# Reshaping an antibody against a bacterial translation initiation inhibitor

The surface this antibody Fv covered was centred on a short helical stretch of its target, a translation initiation inhibitor from Pseudomonadota. Methionine, alanine and proline side chains formed a nonpolar patch there, bordered by acidic residues and a glutamine. Nothing described here was made or assayed: every structure and outcome was computed.

Target sequence: MTIQRIEPGARMSGAVVHGNIVYLSGQVGREGDDVQTQARTALAEVDRLLEKAGSHKSRILQATLWLADMADFPAMNPVWEAWIDPANPPARATGEARLAAPGLKFEVIVVAALND

Starting antibody: VH: DVQLQESGPSLVKPSQTLSLTCSVTGDSTSVFVWSWIRKFPGNRLEYMGYVTFSGRAKYNPSLKSRISITRDTSKNQYYLDLNSVTTEDTATYYCANLPFDYWGQGTLVTVSA VL: DIVLTQSPATLSVTPGNSVSLSCRASQSVSNVLHWYQQKSHESPRLLIKYASTRESGIPSRFSGSGSGTDFTLSINSVETEDFGMYFCQQVYSFNFTFGGGTKLEIK

Predicted complex (target, then binder):
């Protein structure tokens, strides 16, 4: 099966398609924004990349959410719940991780099926 | 279910360090943030700070130079140390998780000569 | 710190009547505001999370509303077991401050 790369750069692609599955790179918000704003920015980028791959948030299989600080979970979680397709919730895991820059508070990693 | 229980001295002298332990039993693997809260005699609640599973801590700025919150994962215990106490630190002390659906019973600590 | 102002400080009510308790934030906390009940010699009990979501096991006579800066806890047909202190707390931004409380007492 052919591997398709969406928005390839020097060290990573925005998304990679193999078979009927698309794998997104981790999506983050802007350093300095509060966690709700960072989550909205990251999830908007997920929407954009899924559309470009011929997928949709209703087709997400797995979502991994990283918080720089788990104390941000109460503020973050309502943003997630407002964003998902309630008929098709993904397999979600949320945890704490040191993110790539000190001002980043939220990162989301998505695997989805392509549209039929 | 998770149960939390505070323990430590009920009387502390001024200028000493108040040290409390929160012991956690039950299925605590889903709880990632542990908080200390105190209630003053006038029914005012004060959030003191937290420690996360990974050891990240933040403290109420009014207490920052005096407070330490730590954990011992092997004992499933969380600790509060409050240095240089005065009679104004007399309160009932609670440990609780985030999002605050599990609270300990509370322990009254009196600071008195 | 985000200041939460609760009003009234004391609310006297005859059982069977309905009441509303107010919590106002000094800046927006979105919907990340929780309500607690505390009776004498007990730990706080979570009633309402995220402004309007009733915690499991909480009677349906309790409800919450509001977002941003203005929040309300409503108790429909107050029962004698409801008397005690009520606190709001924001968990939007550290430090996770509490309101000063409203005492609900028998009229």
């Amino acid at each position: 099966m052919t591997i398709q790369r969406i928005e390839p750069g020097a060290r990573m692609s925005g998304a990679v398609v193999h078979g009927n599955i698309v794998y997104l790179s981790g999506q983050v918000g802007r350093e300095g924004d509060d966690v709700q704003t960072q989550a909205r920015t990251a999830l908007a980028e997920v929407d954009r990349l899924l559309e470009k791959a011929g997928s949709h948030k209703s087709r997400i299989l797995q979502a991994t959410l990283w918080l720089a600080d788990m104390a941000d979970f109460p503020a973050m979680n309502p943003v997630w719940e407002a964003w998902i397709d309630p008929a098709n919730p993904p397999a979600r895991a949320t945890g704490e991780a040191r993110l790539a820059a000190p001002g980043l508070k939220f990162e989301v990693i998505v695997v989805a099926a392509l549209n039929d | 279910d998770v149960q939390l229980q505070e323990s430590g001295p009920s009387l502390v002298k001024p200028s000493q360090t108040l040290s409390l332990t929160c012991s956690v039993t039950g299925d605590s693997t889903s709880v990632f943030v542990w908080s200390w809260i105190r209630k003053f005699p006038g029914n005012r609640l004060e959030y003191m700070g937290y420690v996360t599973f990974s050891g990240r801590a933040k403290y109420n700025p009014s207490l920052k130079s005096r407070i330490s919150i730590t954990r011992d994962t092997s004992k499933n215990q969380y600790y509060l140390d409050l240095n240089s106490v005065t009679t104004e630190d007399t309160a009932t002390y609670y440990c609780a998780n985030l999002p605050f659906d599990y609270w300990g019973q509370g322990t009254l600590v009196t600071v008195s000569a | 710190d985000i200041v939460l102002t609760q009003s009234p400080a004391t609310l006297s009510v005859t059982p069977g009547n309905s009441v509303s308790l107010s919590c106002r934030a000094s800046q927006s906390v979105s919907n990340v505001l929780h309500w607690y009940q505390q009776k004498s010699h007990e730990s706080p009990r979570l009633l309402i999370k995220y402004a309007s979501t009733r915690e499991s096991g909480i009677p349906s006579r309790f409800s919450g509303s509001g977002s941003g800066t203005d929040f309300t806890l409503s108790i429909n047909s107050v029962e004698t077991e409801d008397f005690g202190m009520y606190f709001c707390q924001q968990v939007y931004s550290f430090n996770f401050t509490f309101g000063g409380g409203t005492k609900l007492e028998i009229k």

H: and L: mark the antibody's heavy and light chains, each numbered sequentially, and residues without a prefix belong to the target. Initially, the heavy chain lay against D69, M70, A71, P74 and E96, while the light chain reached D34, Q36, A71, P74, A75 and P78. Each mutant was built from the best design so far and compared with it.

## 1. H:Y50→I, H:R56→Y and L:V91→S

Predicted binding was weaker with these swaps. In CDR-H2, H:Y50 had hydrogen-bonded to D69 and rested on A71, and H:R56 had lain against D69. In CDR-L3, L:V91 had touched P74. The mutant had no reliable pose, but losing a hydroxyl and a positive charge beside an aspartate may have hurt.

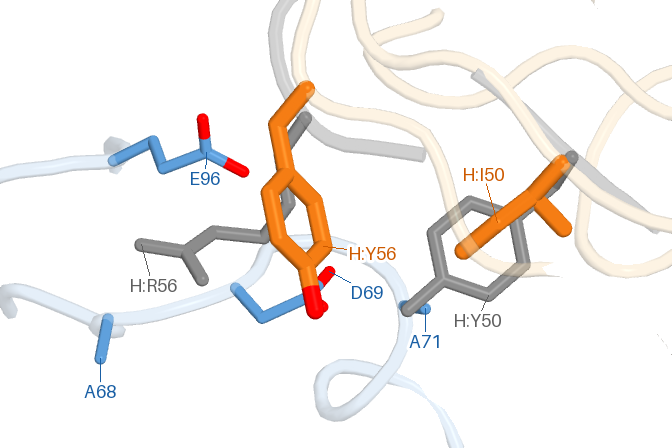
H:R56→Y and H:Y50→I overlaid on the earlier pose near D69, A71 and E96, with old side chains gray, new ones orange and target residues blue. Only one of the repeated predictions is pictured each time, with dashes for its possible hydrogen bonds; some don't hold up in repeat predictions, and the text doesn't count them.

## 2. H:L98→R, L:Y50→G and L:V91→A

This mutant's predicted binding was far weaker. H:L98 in CDR-H3, L:Y50 in CDR-L2 and L:V91 had all pressed against P74, and the tyrosine had also hydrogen-bonded to its backbone. No dependable pose emerged. Shrinking two side chains and charging the third probably spoiled the proline's nonpolar surroundings.

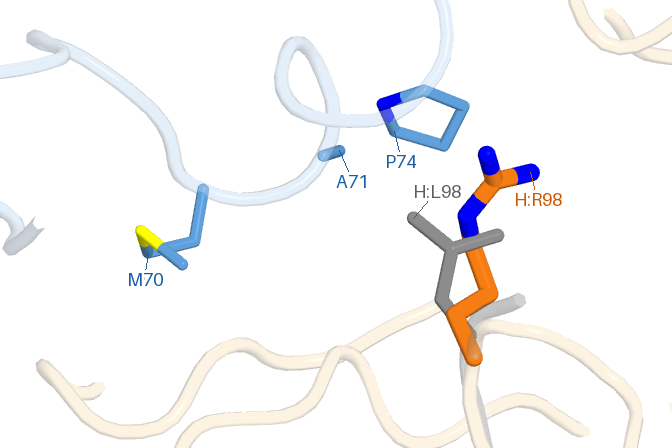
H:L98→R overlaid on the earlier pose, with M70, A71 and P74.

## 3. L:S30→D, L:Y50→N and L:V91→A

Predicted binding again became much weaker. L:S30 in CDR-L1 had only grazed Q36, whereas L:Y50 had spanned P74 and P78. The new pose was uncertain, though asparagine and alanine would offer these prolines less surface than tyrosine and valine.

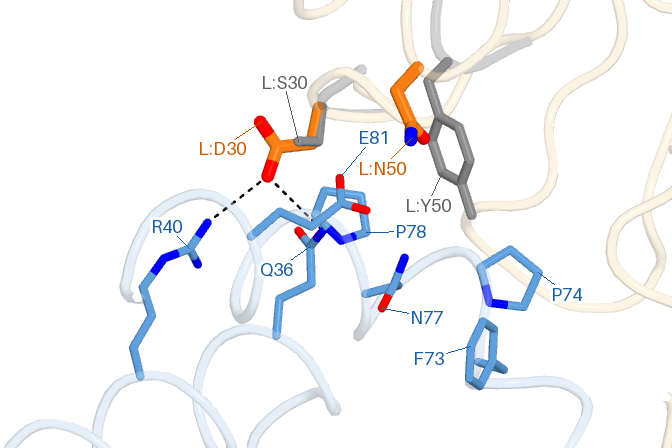
L:Y50→N and L:S30→D, with target residues including Q36, P74 and P78.

## 4. H:F32→P, L:S30→N and L:N31→D

Together these swaps gave stronger predicted binding, and the mutant became the best design so far. L:N30 hydrogen-bonded to Q36, as suits a pair of amides, while L:D31 brushed Q36 in place of P78. In CDR-H1, H:P32 gave up the phenylalanine's contact with M70.

CDR-H2 also changed partners. H:T52 met M70, H:R56 traded D69 for a salt bridge with E96, and H:K58 formed one with D69, although H:S54 lost its hydrogen bond to E96. These charge pairs plausibly helped, but no single swap could be credited.

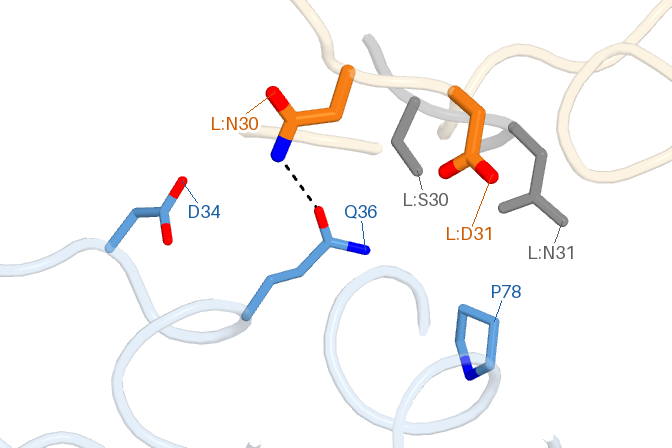
L:S30→N and L:N31→D beside D34, Q36 and P78.

## 5. H:S54→N, H:R56→S and H:L98→G

The result was far weaker predicted binding, with no trustworthy pose. H:S54 had made no lasting contact, but H:R56 had paired with E96 and hydrogen-bonded to the A68 backbone, and H:L98 had covered P74. Serine lacks arginine's charge and reach, and glycine has no side chain, so either could have been costly.

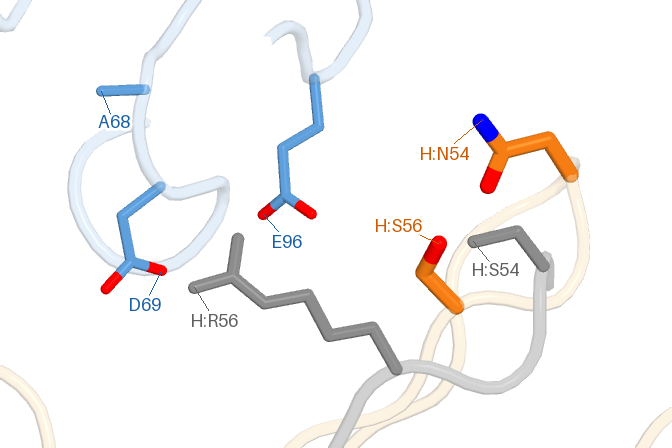
H:R56→S and H:S54→N near A68, D69 and E96.

## 6. H:Y50→G, H:T52→E and L:Y92→E

Much weaker binding was predicted here too. H:Y50 had hydrogen-bonded to D69 and the A71 backbone, H:T52 had touched M70, and L:Y92 in CDR-L3 had hydrogen-bonded to D34. The mutant could not be placed with confidence. Besides losing both rings, it may have suffered repulsion between its glutamates and the target's acidic border.

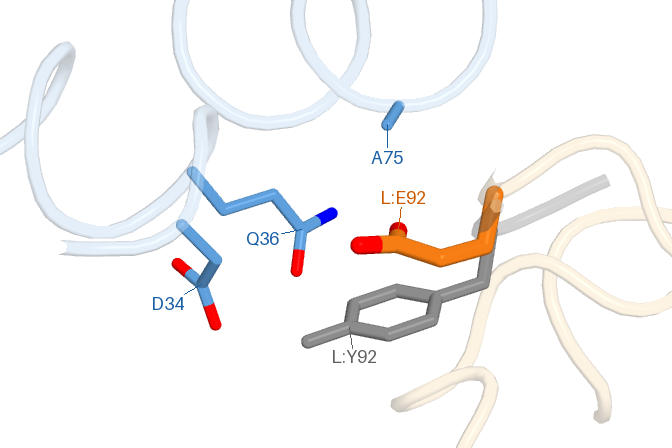
L:Y92→E with D34, Q36 and A75.

## 7. L:V91→L

This lone swap made predicted binding stronger and was carried forward. Both valine and leucine lay against P74, so the partner was unchanged. Leucine's extra carbon and longer reach probably gave a closer fit to the proline ring.

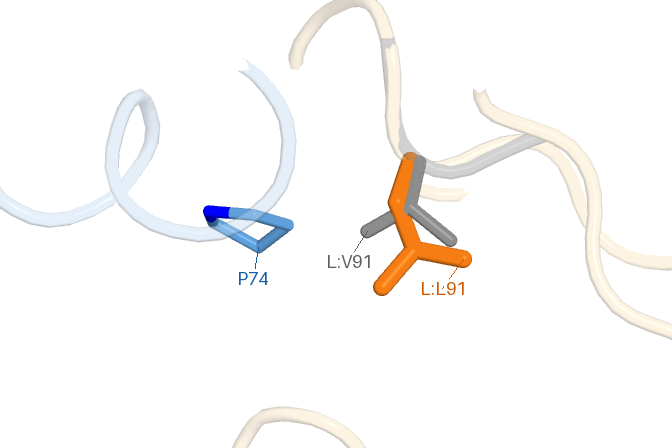
L:V91→L next to P74.

## 8. L:V32→Q, L:Y50→F and L:L91→W

Predicted binding turned far weaker. L:V32 in CDR-L1 had sat on A75, with L:Y50 and L:L91 against P74. Without a reliable new pose, the cause stayed open: glutamine put a polar group by the alanine, phenylalanine could not hydrogen-bond to the P74 backbone, and tryptophan may have been too bulky.

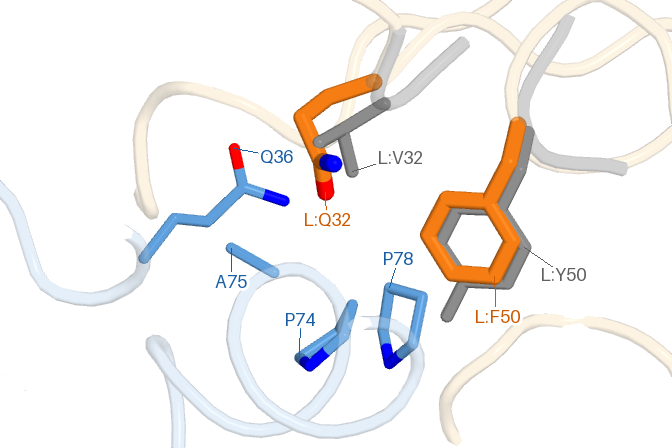
L:Y50→F and L:V32→Q overlaid on the earlier pose, with Q36, P74, A75 and P78.

## 9. L:L91→I, L:F94→L and L:F96→I

These CDR-L3 swaps left predicted binding much weaker and the pose unresolved. Both phenylalanines had rested on A71, and the leucine on P74. Every replacement was still hydrophobic, which suggested that shape mattered, perhaps because broad rings enclosed the small alanine better.

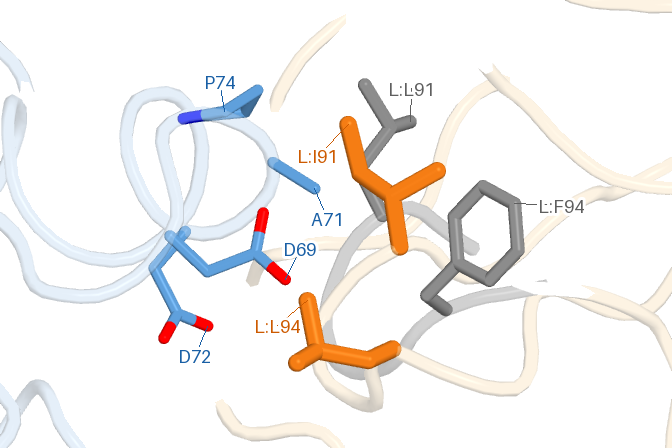
L:F94→L and L:L91→I near D69, A71, D72 and P74.

## 10. H:L98→K

With lysine here, predicted binding was weaker. It touched P74 as leucine had. H:P32 gained contact with F73 and L:V32 with P74, while H:V33 lost M70. The likely drawback was a charge placed by a nonpolar patch without a salt bridge to compensate.

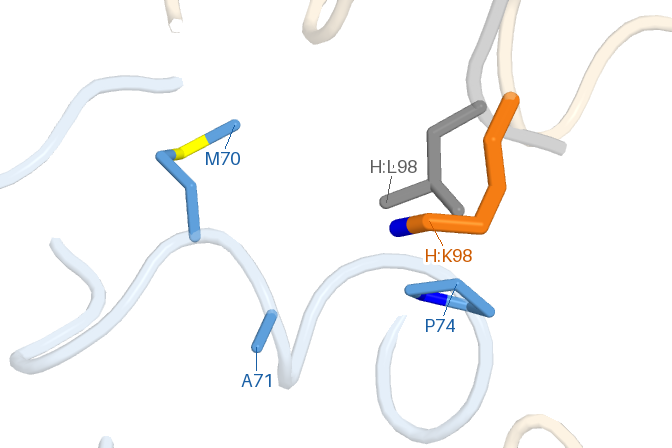
H:L98→K with M70, A71 and P74.

## 11. H:P99→E

Stronger predicted binding made this mutant the best design so far. The CDR-H3 proline had no steady contact, whereas glutamate lay against F73. H:V31 and H:L98 also reached F73, although H:V33 slipped off M70. No salt bridge appeared, so the benefit may have come from glutamate's carbon chain or from a loop freed of proline's constraint.

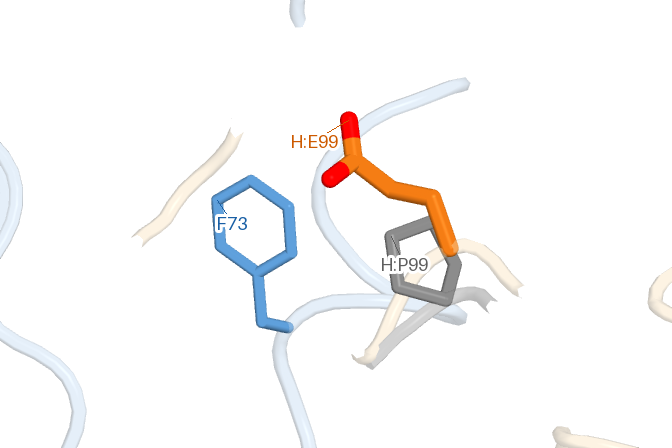
H:P99→E beside F73.

## 12. L:N95→P

Predicted binding was essentially unchanged, and the swap was not kept at this stage. Neither residue held a contact with the target, and CDR-L3 seemed to tolerate the stiffer backbone.

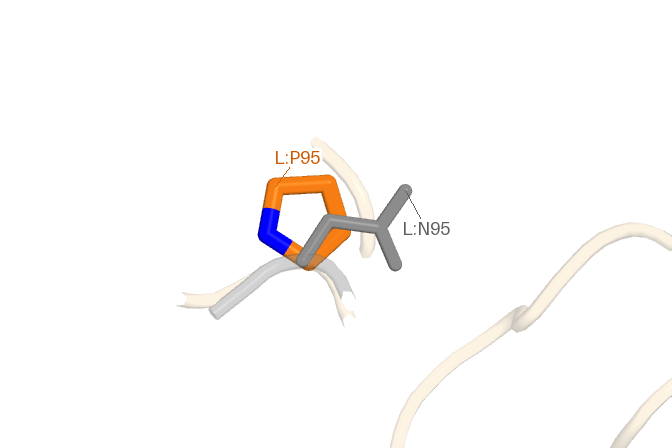
L:N95→P, with no target residue close enough to draw.

## 13. H:S30→N

This CDR-H1 swap left predicted binding about the same and was set aside. Like the serine, the asparagine found no lasting partner on the target.

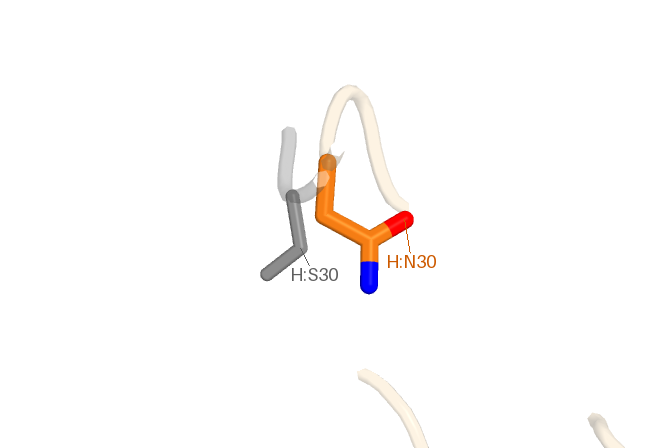
H:S30→N, with no target residue near enough to show.

## 14. H:Y50→R

Arginine made predicted binding far weaker. Tyrosine had hydrogen-bonded to D69 and the A71 backbone while lying against M70 and A71. Arginine offered only a salt bridge to D69, and H:T52 also lost M70, though L:N30 settled against Q36. The charge pair apparently could not replace the ring's packing and the backbone hydrogen bond.

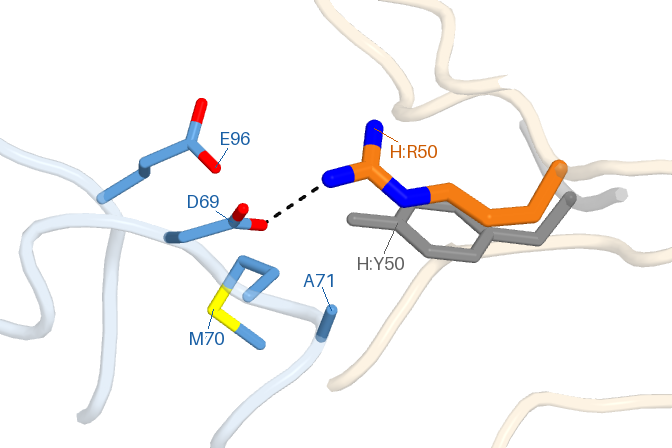
H:Y50→R among D69, M70, A71 and E96.

## 15. H:V33→I, L:Y50→F and L:L91→V

The prediction for this combination was weaker binding. In CDR-H1, isoleucine only skimmed M70, as valine had. L:F50 kept P78 but lost the hydrogen bond to the P74 backbone, and L:V91, still on P74, undid an earlier gain. Either light-chain swap could have contributed. Elsewhere, H:Y50 lost its hydrogen bond to D69, and H:L98 left F73.

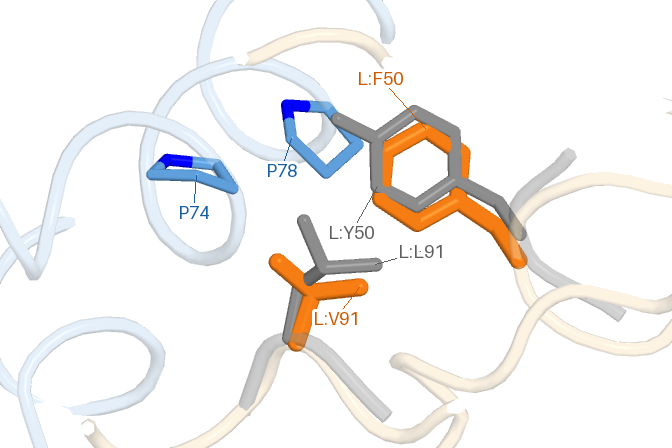
L:Y50→F and L:L91→V with P74 and P78.

## 16. H:V33→L, H:F100→Y and L:N95→P

Predicted binding grew stronger, and all three swaps were kept. H:L33 lay against both M70 and P74, where valine had merely skimmed M70. H:Y100 in CDR-H3 and L:P95, like their predecessors, made no steady contact. H:P32 took up F73 as H:V31 and H:L98 left it, and H:Y50 lost its hydrogen bond to D69. Leucine's reach was the most visible explanation, but it was never tried alone.

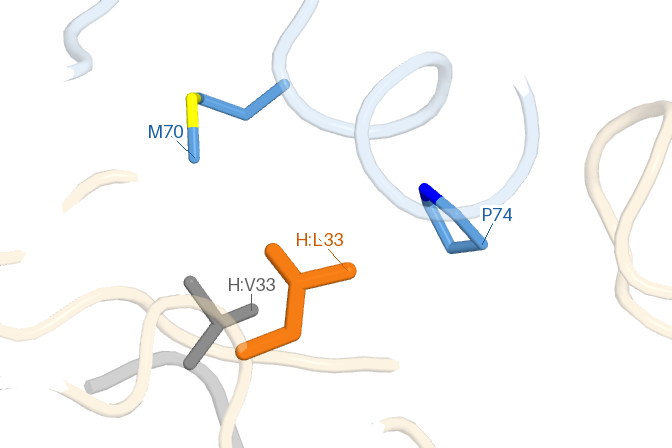
H:V33→L beside M70 and P74.

## The resulting design

Mutant 16 was the best overall, with a confidently modelled interface and far stronger predicted binding than the starting antibody. It carried H:F32→P, H:V33→L, H:P99→E, H:F100→Y, L:S30→N, L:N31→D, L:V91→L and L:N95→P.

Final antibody: VH: DVQLQESGPSLVKPSQTLSLTCSVTGDSTSVPLWSWIRKFPGNRLEYMGYVTFSGRAKYNPSLKSRISITRDTSKNQYYLDLNSVTTEDTATYYCANLEYDYWGQGTLVTVSA VL: DIVLTQSPATLSVTPGNSVSLSCRASQSVNDVLHWYQQKSHESPRLLIKYASTRESGIPSRFSGSGSGTDFTLSINSVETEDFGMYFCQQLYSFPFTFGGGTKLEIK

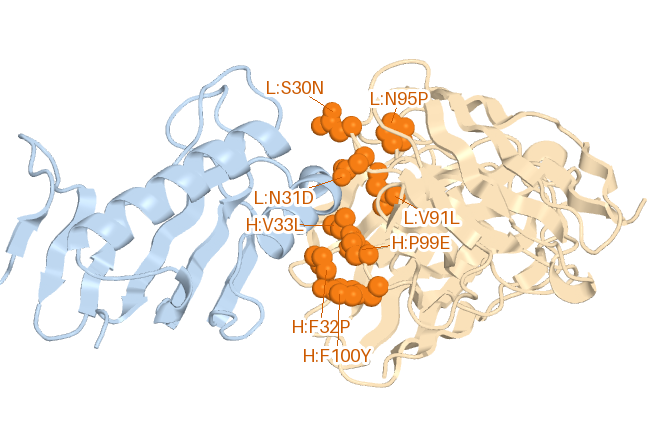
The final complex, with the target pale blue, the antibody pale orange and side chains that differ from the start as orange spheres.

## What this target wants from a binder

The predictions favored close nonpolar packing around M70, A71, F73 and P74. Leucine suited L:91 and H:98, and the best design also had it at H:33, with glutamate at H:99 against F73 and P74. Phenylalanines at L:94 and L:96 covered A71, and valine at L:32 covered A75. Tyrosines at H:50 and L:50 combined ring packing with hydrogen bonds to the backbones of A71 and P74, respectively.

Along the border, the favored design placed positive charges at H:56 and H:58 opposite E96 and D69, with tyrosine at L:92 and asparagine at L:30 hydrogen-bonding around D34 and Q36.

The predictions argued against lysine at H:98 and arginine at H:50. With less certainty, because those swaps came in groups, they also disfavored shrinking the central side chains, removing the interface tyrosines or putting glutamates at H:52 and L:92.